# Fitting a nanobody to the helices of a bAvd-like protein

The starting design was a nanobody (VHH) with no dependable modelled position on its target, a bAvd-like domain-containing protein from the Microgenomates group.

Target sequence, possibly a single domain of the protein: MGQKLDNITLDILELLFSVPASKDKVDILQQISTKIDLIKVLLRLAKDSQAIQNNKYLGLESILQEIGRMLGRWIRSTKQNSGQGQDKLL

Starting nanobody: EVQLVESGGGLVQPGGSLTLSCAASGFTVSDNLMAWYRQAPGKKRELVAAIITSGSAYYMDSVKGRFTISRDNAKNSVYLQMNSLRAEDTAVYYCARLDPYKPPEVSWGQGTLVTVSS

Computed backbone of the complex, before any changes:
Amino acid sequence: MGQKLDNITLDILELLFSVPASKDKVDILQQISTKIDLIKVLLRLAKDSQAIQNNKYLGLESILQEIGRMLGRWIRSTKQNSGQGQDKLL
Amino acid sequence: EVQLVESGGGLVQPGGSLTLSCAASGFTVSDNLMAWYRQAPGKKRELVAAIITSGSAYYMDSVKGRFTISRDNAKNSVYLQMNSLRAEDTAVYYCARLDPYKPPEVSWGQGTLVTVSS
């Protein structure tokens, strides 16, 4: 369980750093969102089954919270800058 | 102005060690996601190690146990300690910064060359 969580976290980090160079930023951001949803479920299952140590749980929860807030801002910003007739922010 | 200046690259024999440094200005390293990437000739740039705002570190499988990413907040710098170097570690190493509070943007340094000669 812990190794699987670490591997998914590394994949998320790699995708995050690749977003600015991506041709389809909305698509890659949605891929990251899907991976975050998956790791949140796995993290809760690991915590509930005591399959991970508490310090590892807290560390992963912290990064997911930070990434989740950043992802929300990035998705909104990317759509505003797309130039595809974005509607008003109201 | 955001700047990242890498240093510490060079020629080293297999089994040797190097410490790469990334001196940052224009932002605080502990408030950002920091990473080391590398690019070997003819290959894609790949993530080597990352350190997130909490201080947790993540590594690609091939460098686990050999490389350590760290930061010194007082010097506003990030380091990559590379031990047990191999020929396949030969690459240009880049420091990268991701601002979690701004639109998607990665800041890159110019890179520092590491050559492991066998």
């Amino acid at each position: 369980m812990g190794q699987k969580l670490d591997n998914i976290t590394l994949d998320i980090l790699e995708l995050l750093f690749s977003v600015p160079a991506s041709k389809d930023k909305v698509d890659i951001l949605q891929q990251i969102s899907t991976k975050i949803d998956l790791i949140k479920v796995l993290l809760r299952l690991a915590k509930d089954s005591q399959a991970i140590q508490n310090n590892k749980y807290l560390g992963l929860e912290s990064i997911l919270q930070e990434i989740g807030r950043m992802l929300g801002r990035w998705i909104r910003s990317t759509k505003q800058n797309s130039g595809q007739g974005q509607d008003k922010l109201l | 102005e955001v700047q990242l200046v890498e240093s510490g690259g060079g020629l080293v024999q297999p089994g040797g060690s190097l410490t790469l440094s990334c001196a940052a200005s224009g932002f605080t390293v502990s408030d950002n996601l920091m990473a080391w990437y590398r690019q070997a000739p003819g290959k894609k740039r790949e993530l080597v190690a990352a350190i997130i705002t909490s201080g947790s570190a993540y590594y690609m499988d091939s460098v686990k146990g050999r490389f350590t990413i760290s930061r010194d907040n007082a010097k506003n710098s990030v380091y990559l300690q590379m031990n047990s170097l191999r020929a396949e570690d030969t690459a240009v190493y880049y420091c990268a910064r991701l601002d979690p509070y701004k639109p998607p943007e990665v800041s890159w340094g110019q890179g520092t060359l590491v050559t492991v000669s066998s």

All structures came from modelling, and all effects on binding were predicted from them, not measured. Residues are numbered sequentially along each chain, without an antibody numbering scheme. Each variant was built from the running best, initially the starting design, and compared with it.

## The binding loops: CDR1, CDR2 and CDR3

Variant T53K+D99V, scored against the target, gave a predicted loss in affinity. It added a positive charge to CDR2 and removed a negative one from CDR3. Neither parent nor variant could be placed reliably, so no contact explained the loss.

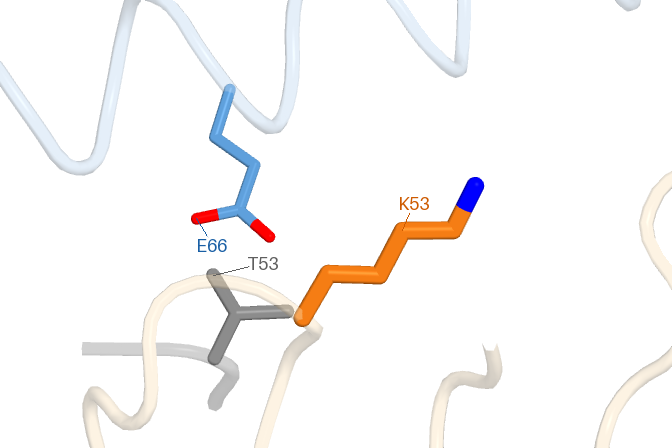
T53K near target E66, with the old side chain in gray, the new one in orange and the target residue in blue. These views use one predicted model apiece and draw its polar contacts as dashes; a bond that most other predictions lack is treated as absent in the text.

The binder was altered by T53I+Y59F, both in CDR2, and its predicted grip stayed about as it was. Binder I53 lay against target E66 and formed a backbone hydrogen bond with it, while F59 grazed target L10. Identifiable contacts did not amount to an improvement, and neither mutation was kept.

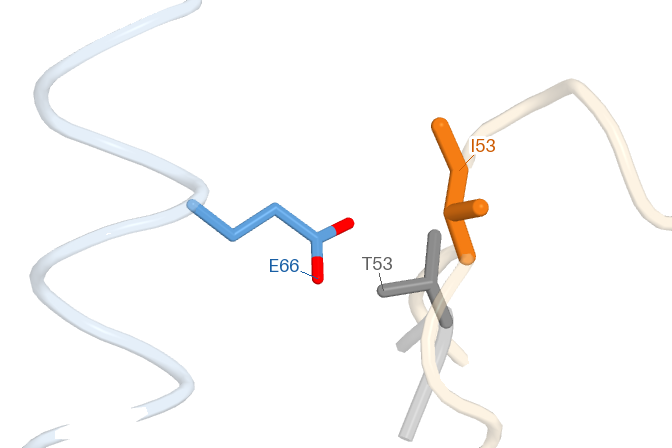
T53I beside target E66.

With L33I in CDR1, binding was expected to be comparable. Isoleucine keeps leucine's size and hydrophobicity but branches closer to the backbone. The nanobody's placement remained uncertain, and the starting design stood.

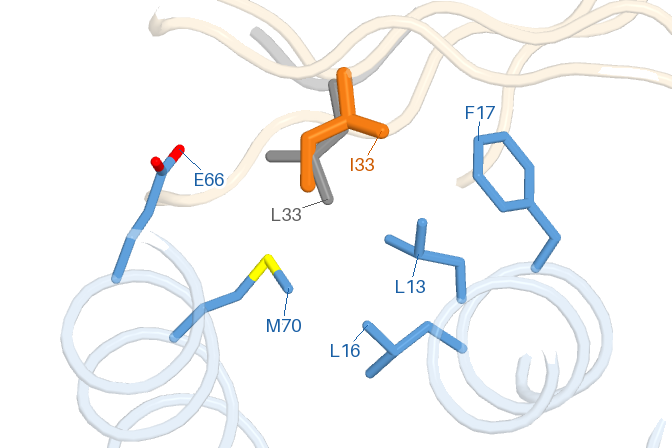
L33I among target L13, L16, F17, E66 and M70.

Variant P100M+V106F showed a computed drop in affinity. Both mutations put larger hydrophobic side chains into CDR3, and one also removed proline's restraint on the backbone. Without a trustworthy arrangement of the complex, the cause stayed open.

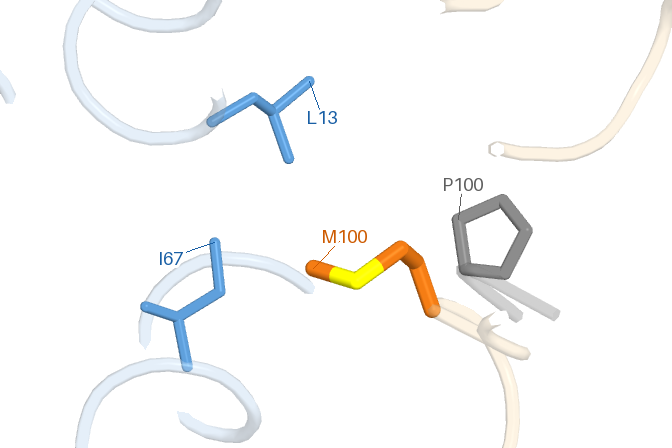
P100M with target L13 and I67, the old binder superimposed on the new pose.

T53I+P103G left the modelled grip essentially unchanged. It paired a more hydrophobic CDR2 residue with a flexible glycine in CDR3, but produced no settled binding position and was not retained.

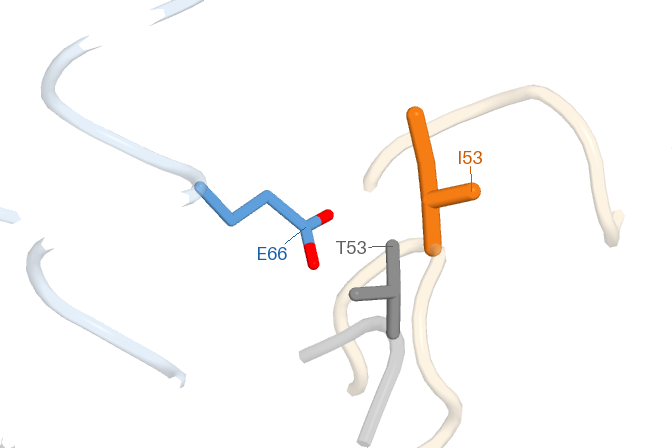
T53I next to target E66.

With A35M, binding was predicted to be poorer. Methionine needs much more room than alanine, so crowding at the end of CDR1 was a possible cause, though there were no reliable contacts to confirm it.

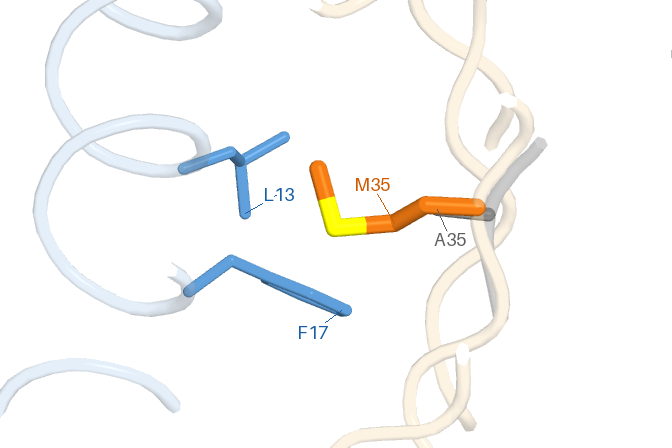
A35M with target L13 and F17.

Variant P100L brought a predicted loss in affinity, again without a clear placement. Both variants that replaced this CDR3 proline had now fared worse, and here it was the only change. That suggested its ring helped hold the loop in a useful shape.

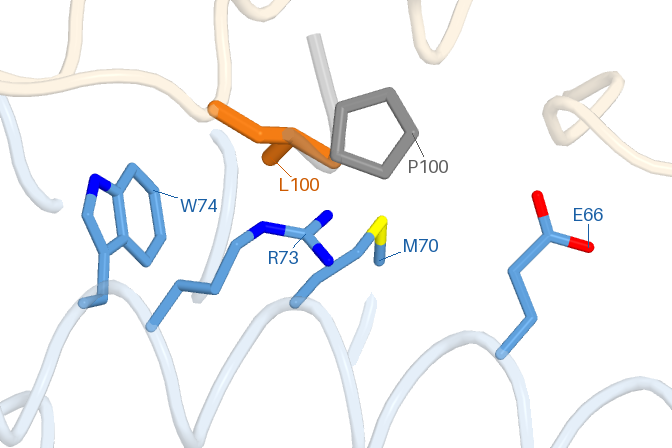
P100L near target E66, M70, R73 and W74.

## Around target L13, F17 and I63

The binder was altered by Y58F+E105S, and its predicted grip tightened. The nanobody now took up a defined position, with F58 in CDR2 resting against target T9, L13 and I63, and S105 in CDR3 just reaching target P20. Removing tyrosine's hydroxyl may have suited that largely nonpolar patch, because burying a polar group without a partner is costly. Removing the glutamate's charge could also have helped. Both mutations were carried forward in the new running best.

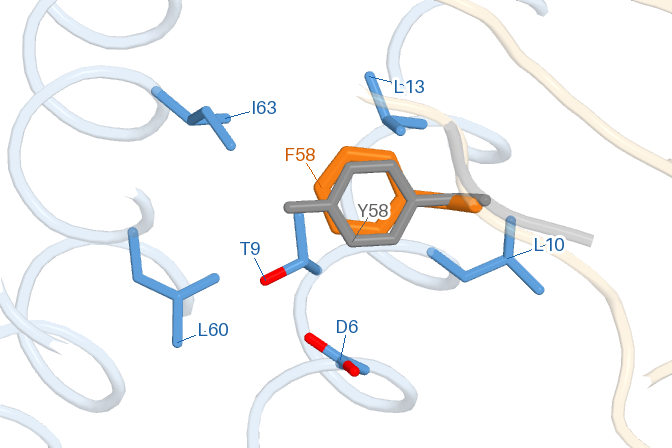
Y58F among target D6, T9, L10, L13, L60 and I63.

With I52L+R97K, binding was expected to be weaker. In the running best, I52 in CDR2 leaned on target I63, and R97 in CDR3 brushed target F17. Both substitutions were chemically conservative, yet the variant lost its defined placement. Preserving hydrophobicity and charge does not necessarily preserve fit.

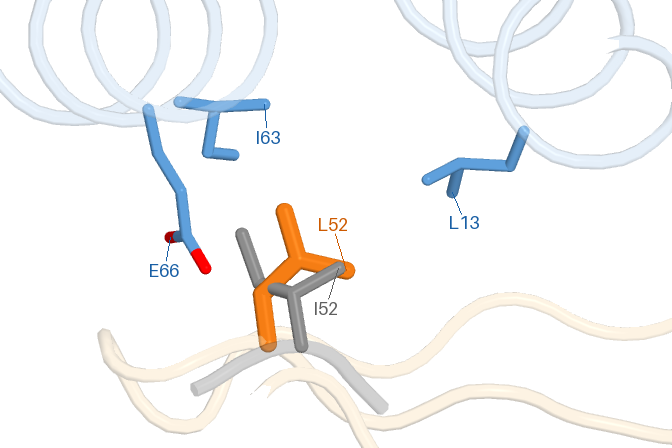
I52L with target L13, I63 and E66.

Variant L33R, scored against the target, gave a large predicted loss in affinity. Binder L33 had nestled against target F17 and M70, whereas the arginine variant could not be positioned with confidence. The likely reason was that a long, charged side chain had been put against a hydrophobic surface that could not compensate for its lost hydration.

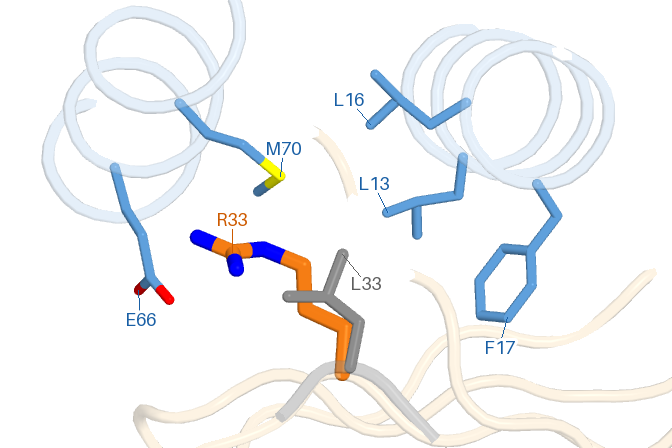
L33R superimposed on the earlier design's pose, with target L13, L16, F17, E66 and M70.

L33I+I52P strengthened the modelled grip and became the running best. Binder residue 33 shifted from target F17 and M70 to L13 and E66, while P52 kept the contact with target I63. Elsewhere, binder F58 gained target D6 and L10 but released L13, binder L98 took over from P100 against target M70, and binder S56 stopped packing against target I63.

The interface seemed to have settled into a different fit. L33I alone had been neutral, but in the starting design, so the gain could not be assigned to the proline alone.

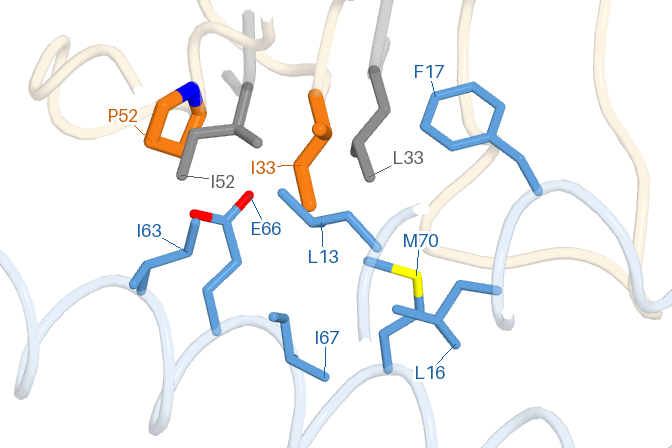
L33I+I52P with target L13, F17, I63, E66, M70 and their neighbours.

## CDR3 and the surface around target W74

With A96L+D99I in CDR3, binding was predicted to be poorer. Binder L96 met target F17, as alanine had. D99 had made a backbone hydrogen bond to target W74, which I99 only skimmed, and the backbone bond between binder T53 and target E66 also disappeared. The added bulk may have nudged the nanobody out of its fit.

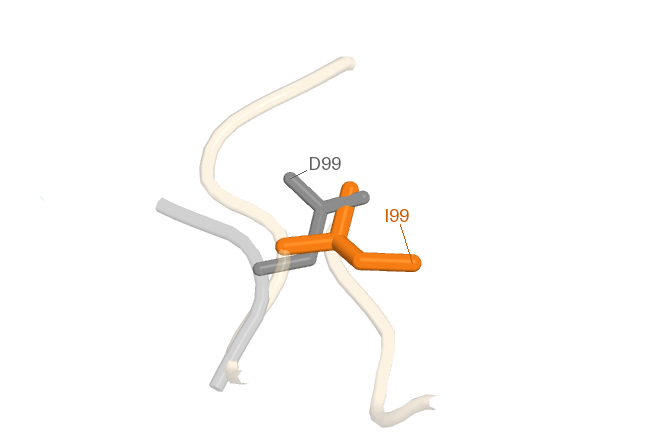
D99I, with no target residue near enough to be drawn.

Variant S54A+L98F showed a steep fall in computed affinity and no longer had a reliable placement. Binder S54 in CDR2 had only grazed target S62 and E66, while L98 had sat among target L16, F17, M70 and W74. A rigid aromatic ring might not fit where leucine did, making L98F the likelier cause, although it was not tested alone.

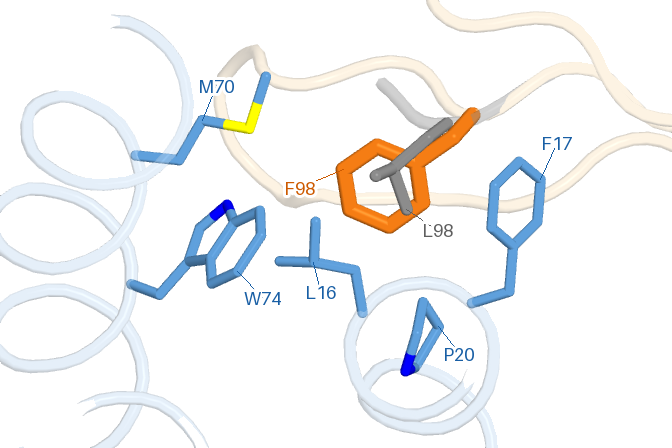
L98F among target L16, F17, P20, M70 and W74.

The binder was altered by Y101R+P104G, and its predicted grip held about level. Binder Y101 had rested on target R73, and P104 on target V19, P20 and W74; their replacements made only glancing contact. The backbone bond from binder D99 to target W74 was also lost. New packing may have compensated, as binder I33, P100 and P103 reached target F17, M70 and S77, respectively. The running best was unchanged.

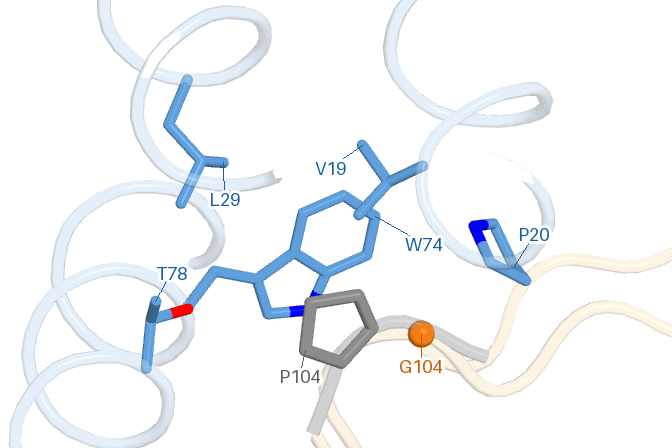
P104G with target V19, P20, L29, W74 and T78.

## CDR2 and the surface around target S62 and I63

With S54L, binding was expected to be worse. Serine had lightly touched target S62 and E66, and leucine managed only a marginal contact with S62. At this polar edge, it probably added exposed hydrophobic surface with nowhere to bury it.

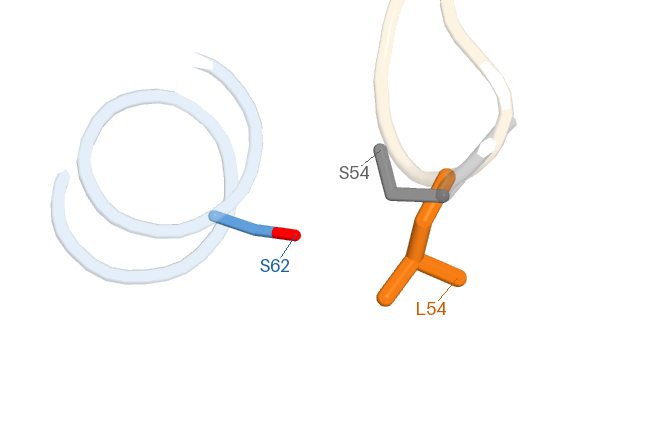
S54L beside target S62.

Variant I33P+F58Y gave a large predicted loss in affinity, and its placement became uncertain. Binder I33 had contacted target L13 and E66, while F58 had been surrounded by target D6, T9, L10, L60 and I63. Proline could have distorted the CDR1 backbone, and the restored hydroxyl could have been awkward to bury. The result agreed with a preference for phenylalanine at binder position 58 without isolating it.

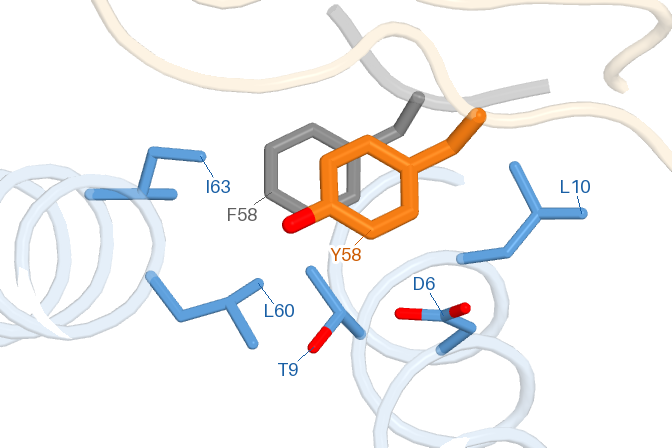
F58Y among target D6, T9, L10, L60 and I63.

P52I+S56T loosened the modelled grip sharply. The restored I52 reached target L13 as well as I63, while T56 lost serine's light touch on target G59. Binder I33 gained target F17, but F58 came away from target L10, and the backbone bonds from binder T53 to target E66 and binder D99 to target W74 vanished. Proline's value may therefore have lain in shaping CDR2, though threonine could have shared the blame.

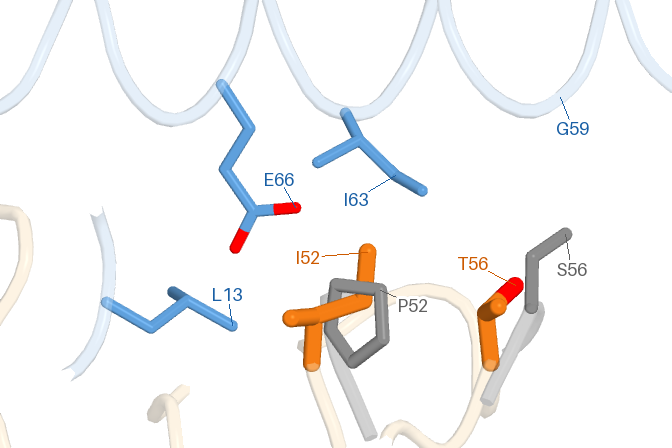
P52I+S56T with target L13, G59, I63 and E66.

With F58A+Y101I, binding was predicted to be poorer. Alanine reduced the broad packing of binder F58 to faint contacts with target L10 and L13. In CDR3, I101 gave up tyrosine's contact with target R73 and scarcely reached W74. Binder S54 gained a hydrogen bond to target S62, and binder I33 and S56 settled against target F17 and G59, respectively, but these apparently could not make up for the missing aromatic rings.

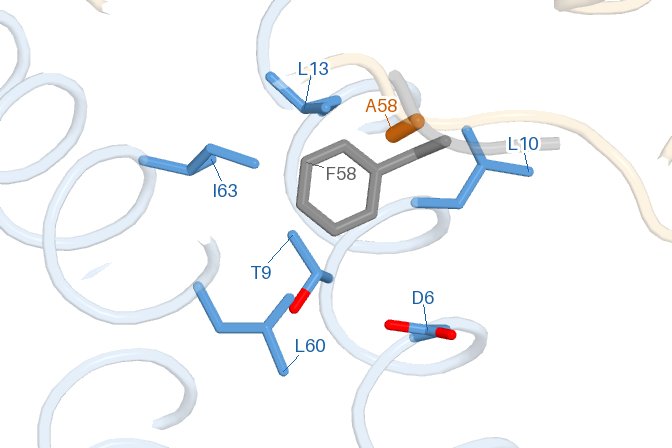
F58A with target D6, T9, L10, L13, L60 and I63.

## The tip of CDR3

Variant K102P, scored against the target, gave a predicted gain in affinity and was kept. Lysine had made no lasting contact, whereas proline lay against target R73, W74 and S77. Its compact ring may have both fitted the helix surface and steadied the loop, and removing a positive charge near target R73 may have helped. The backbone bond from binder D99 to target W74 was lost, so that bond was evidently dispensable here.

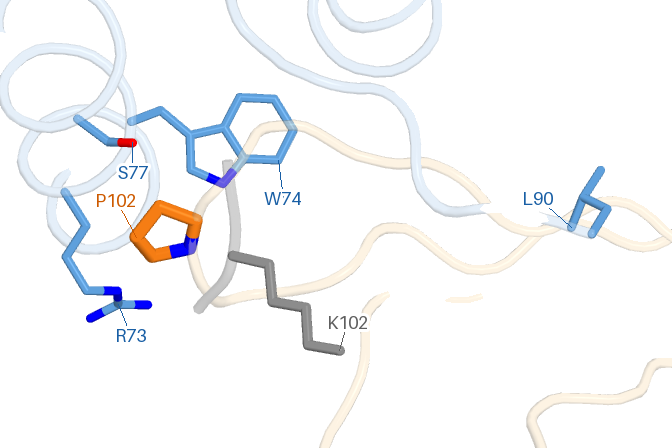
K102P with target R73, W74, S77 and L90.

## The whole interface

The best design overall carried L33I+I52P+Y58F+K102P+E105S. Its predicted binding was far better than that of the starting design, and its interface was modelled with moderate confidence.

Final nanobody: EVQLVESGGGLVQPGGSLTLSCAASGFTVSDNIMAWYRQAPGKKRELVAAIPTSGSAFYMDSVKGRFTISRDNAKNSVYLQMNSLRAEDTAVYYCARLDPYPPPSVSWGQGTLVTVSS

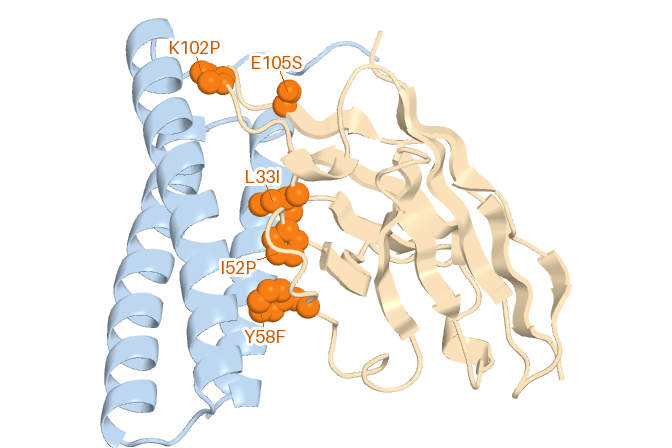
The whole final complex, with the target in pale blue, the binder in pale orange and the side chains that differ from the start as orange spheres.

The predictions favored a binder that covered the hydrophobic face of the target's helices with closely fitting nonpolar side chains. Target F17 was central, surrounded by binder A35, A96, L98 and V106 and by framework residues Y37 and W108. Binder L98 also bridged target L16, M70 and W74. Further along, the preferred residues were a branched hydrophobic side chain at binder position 33, proline at 52 against target I63, and phenylalanine at 58 among target D6, T9, L10, L60 and I63. Those choices arose in paired mutations. The clearest individual gain came from proline at binder position 102, which joined Y101 and P104 around target R73 and W74.

Polar contacts bordered this core. Binder T53 hydrogen-bonded to target E66, and binder P100 made a backbone bond to target R73. From the framework, L47 lay against target L10 and E14 with a backbone bond to the latter, D61 hydrogen-bonded to target N7, and K64 formed a salt bridge with target D6.

On the binder, single mutations argued against arginine at 33 and leucine at 54 and, in the starting design, against methionine at 35 and leucine at 100. Paired mutations added less certain warnings against proline at 33, an aromatic ring at 98, and replacing P52 or F58. Overall, the predictions favored snug hydrophobic packing at the centre, proline rings where CDR2 and CDR3 met the helices, and polar side chains at the rim.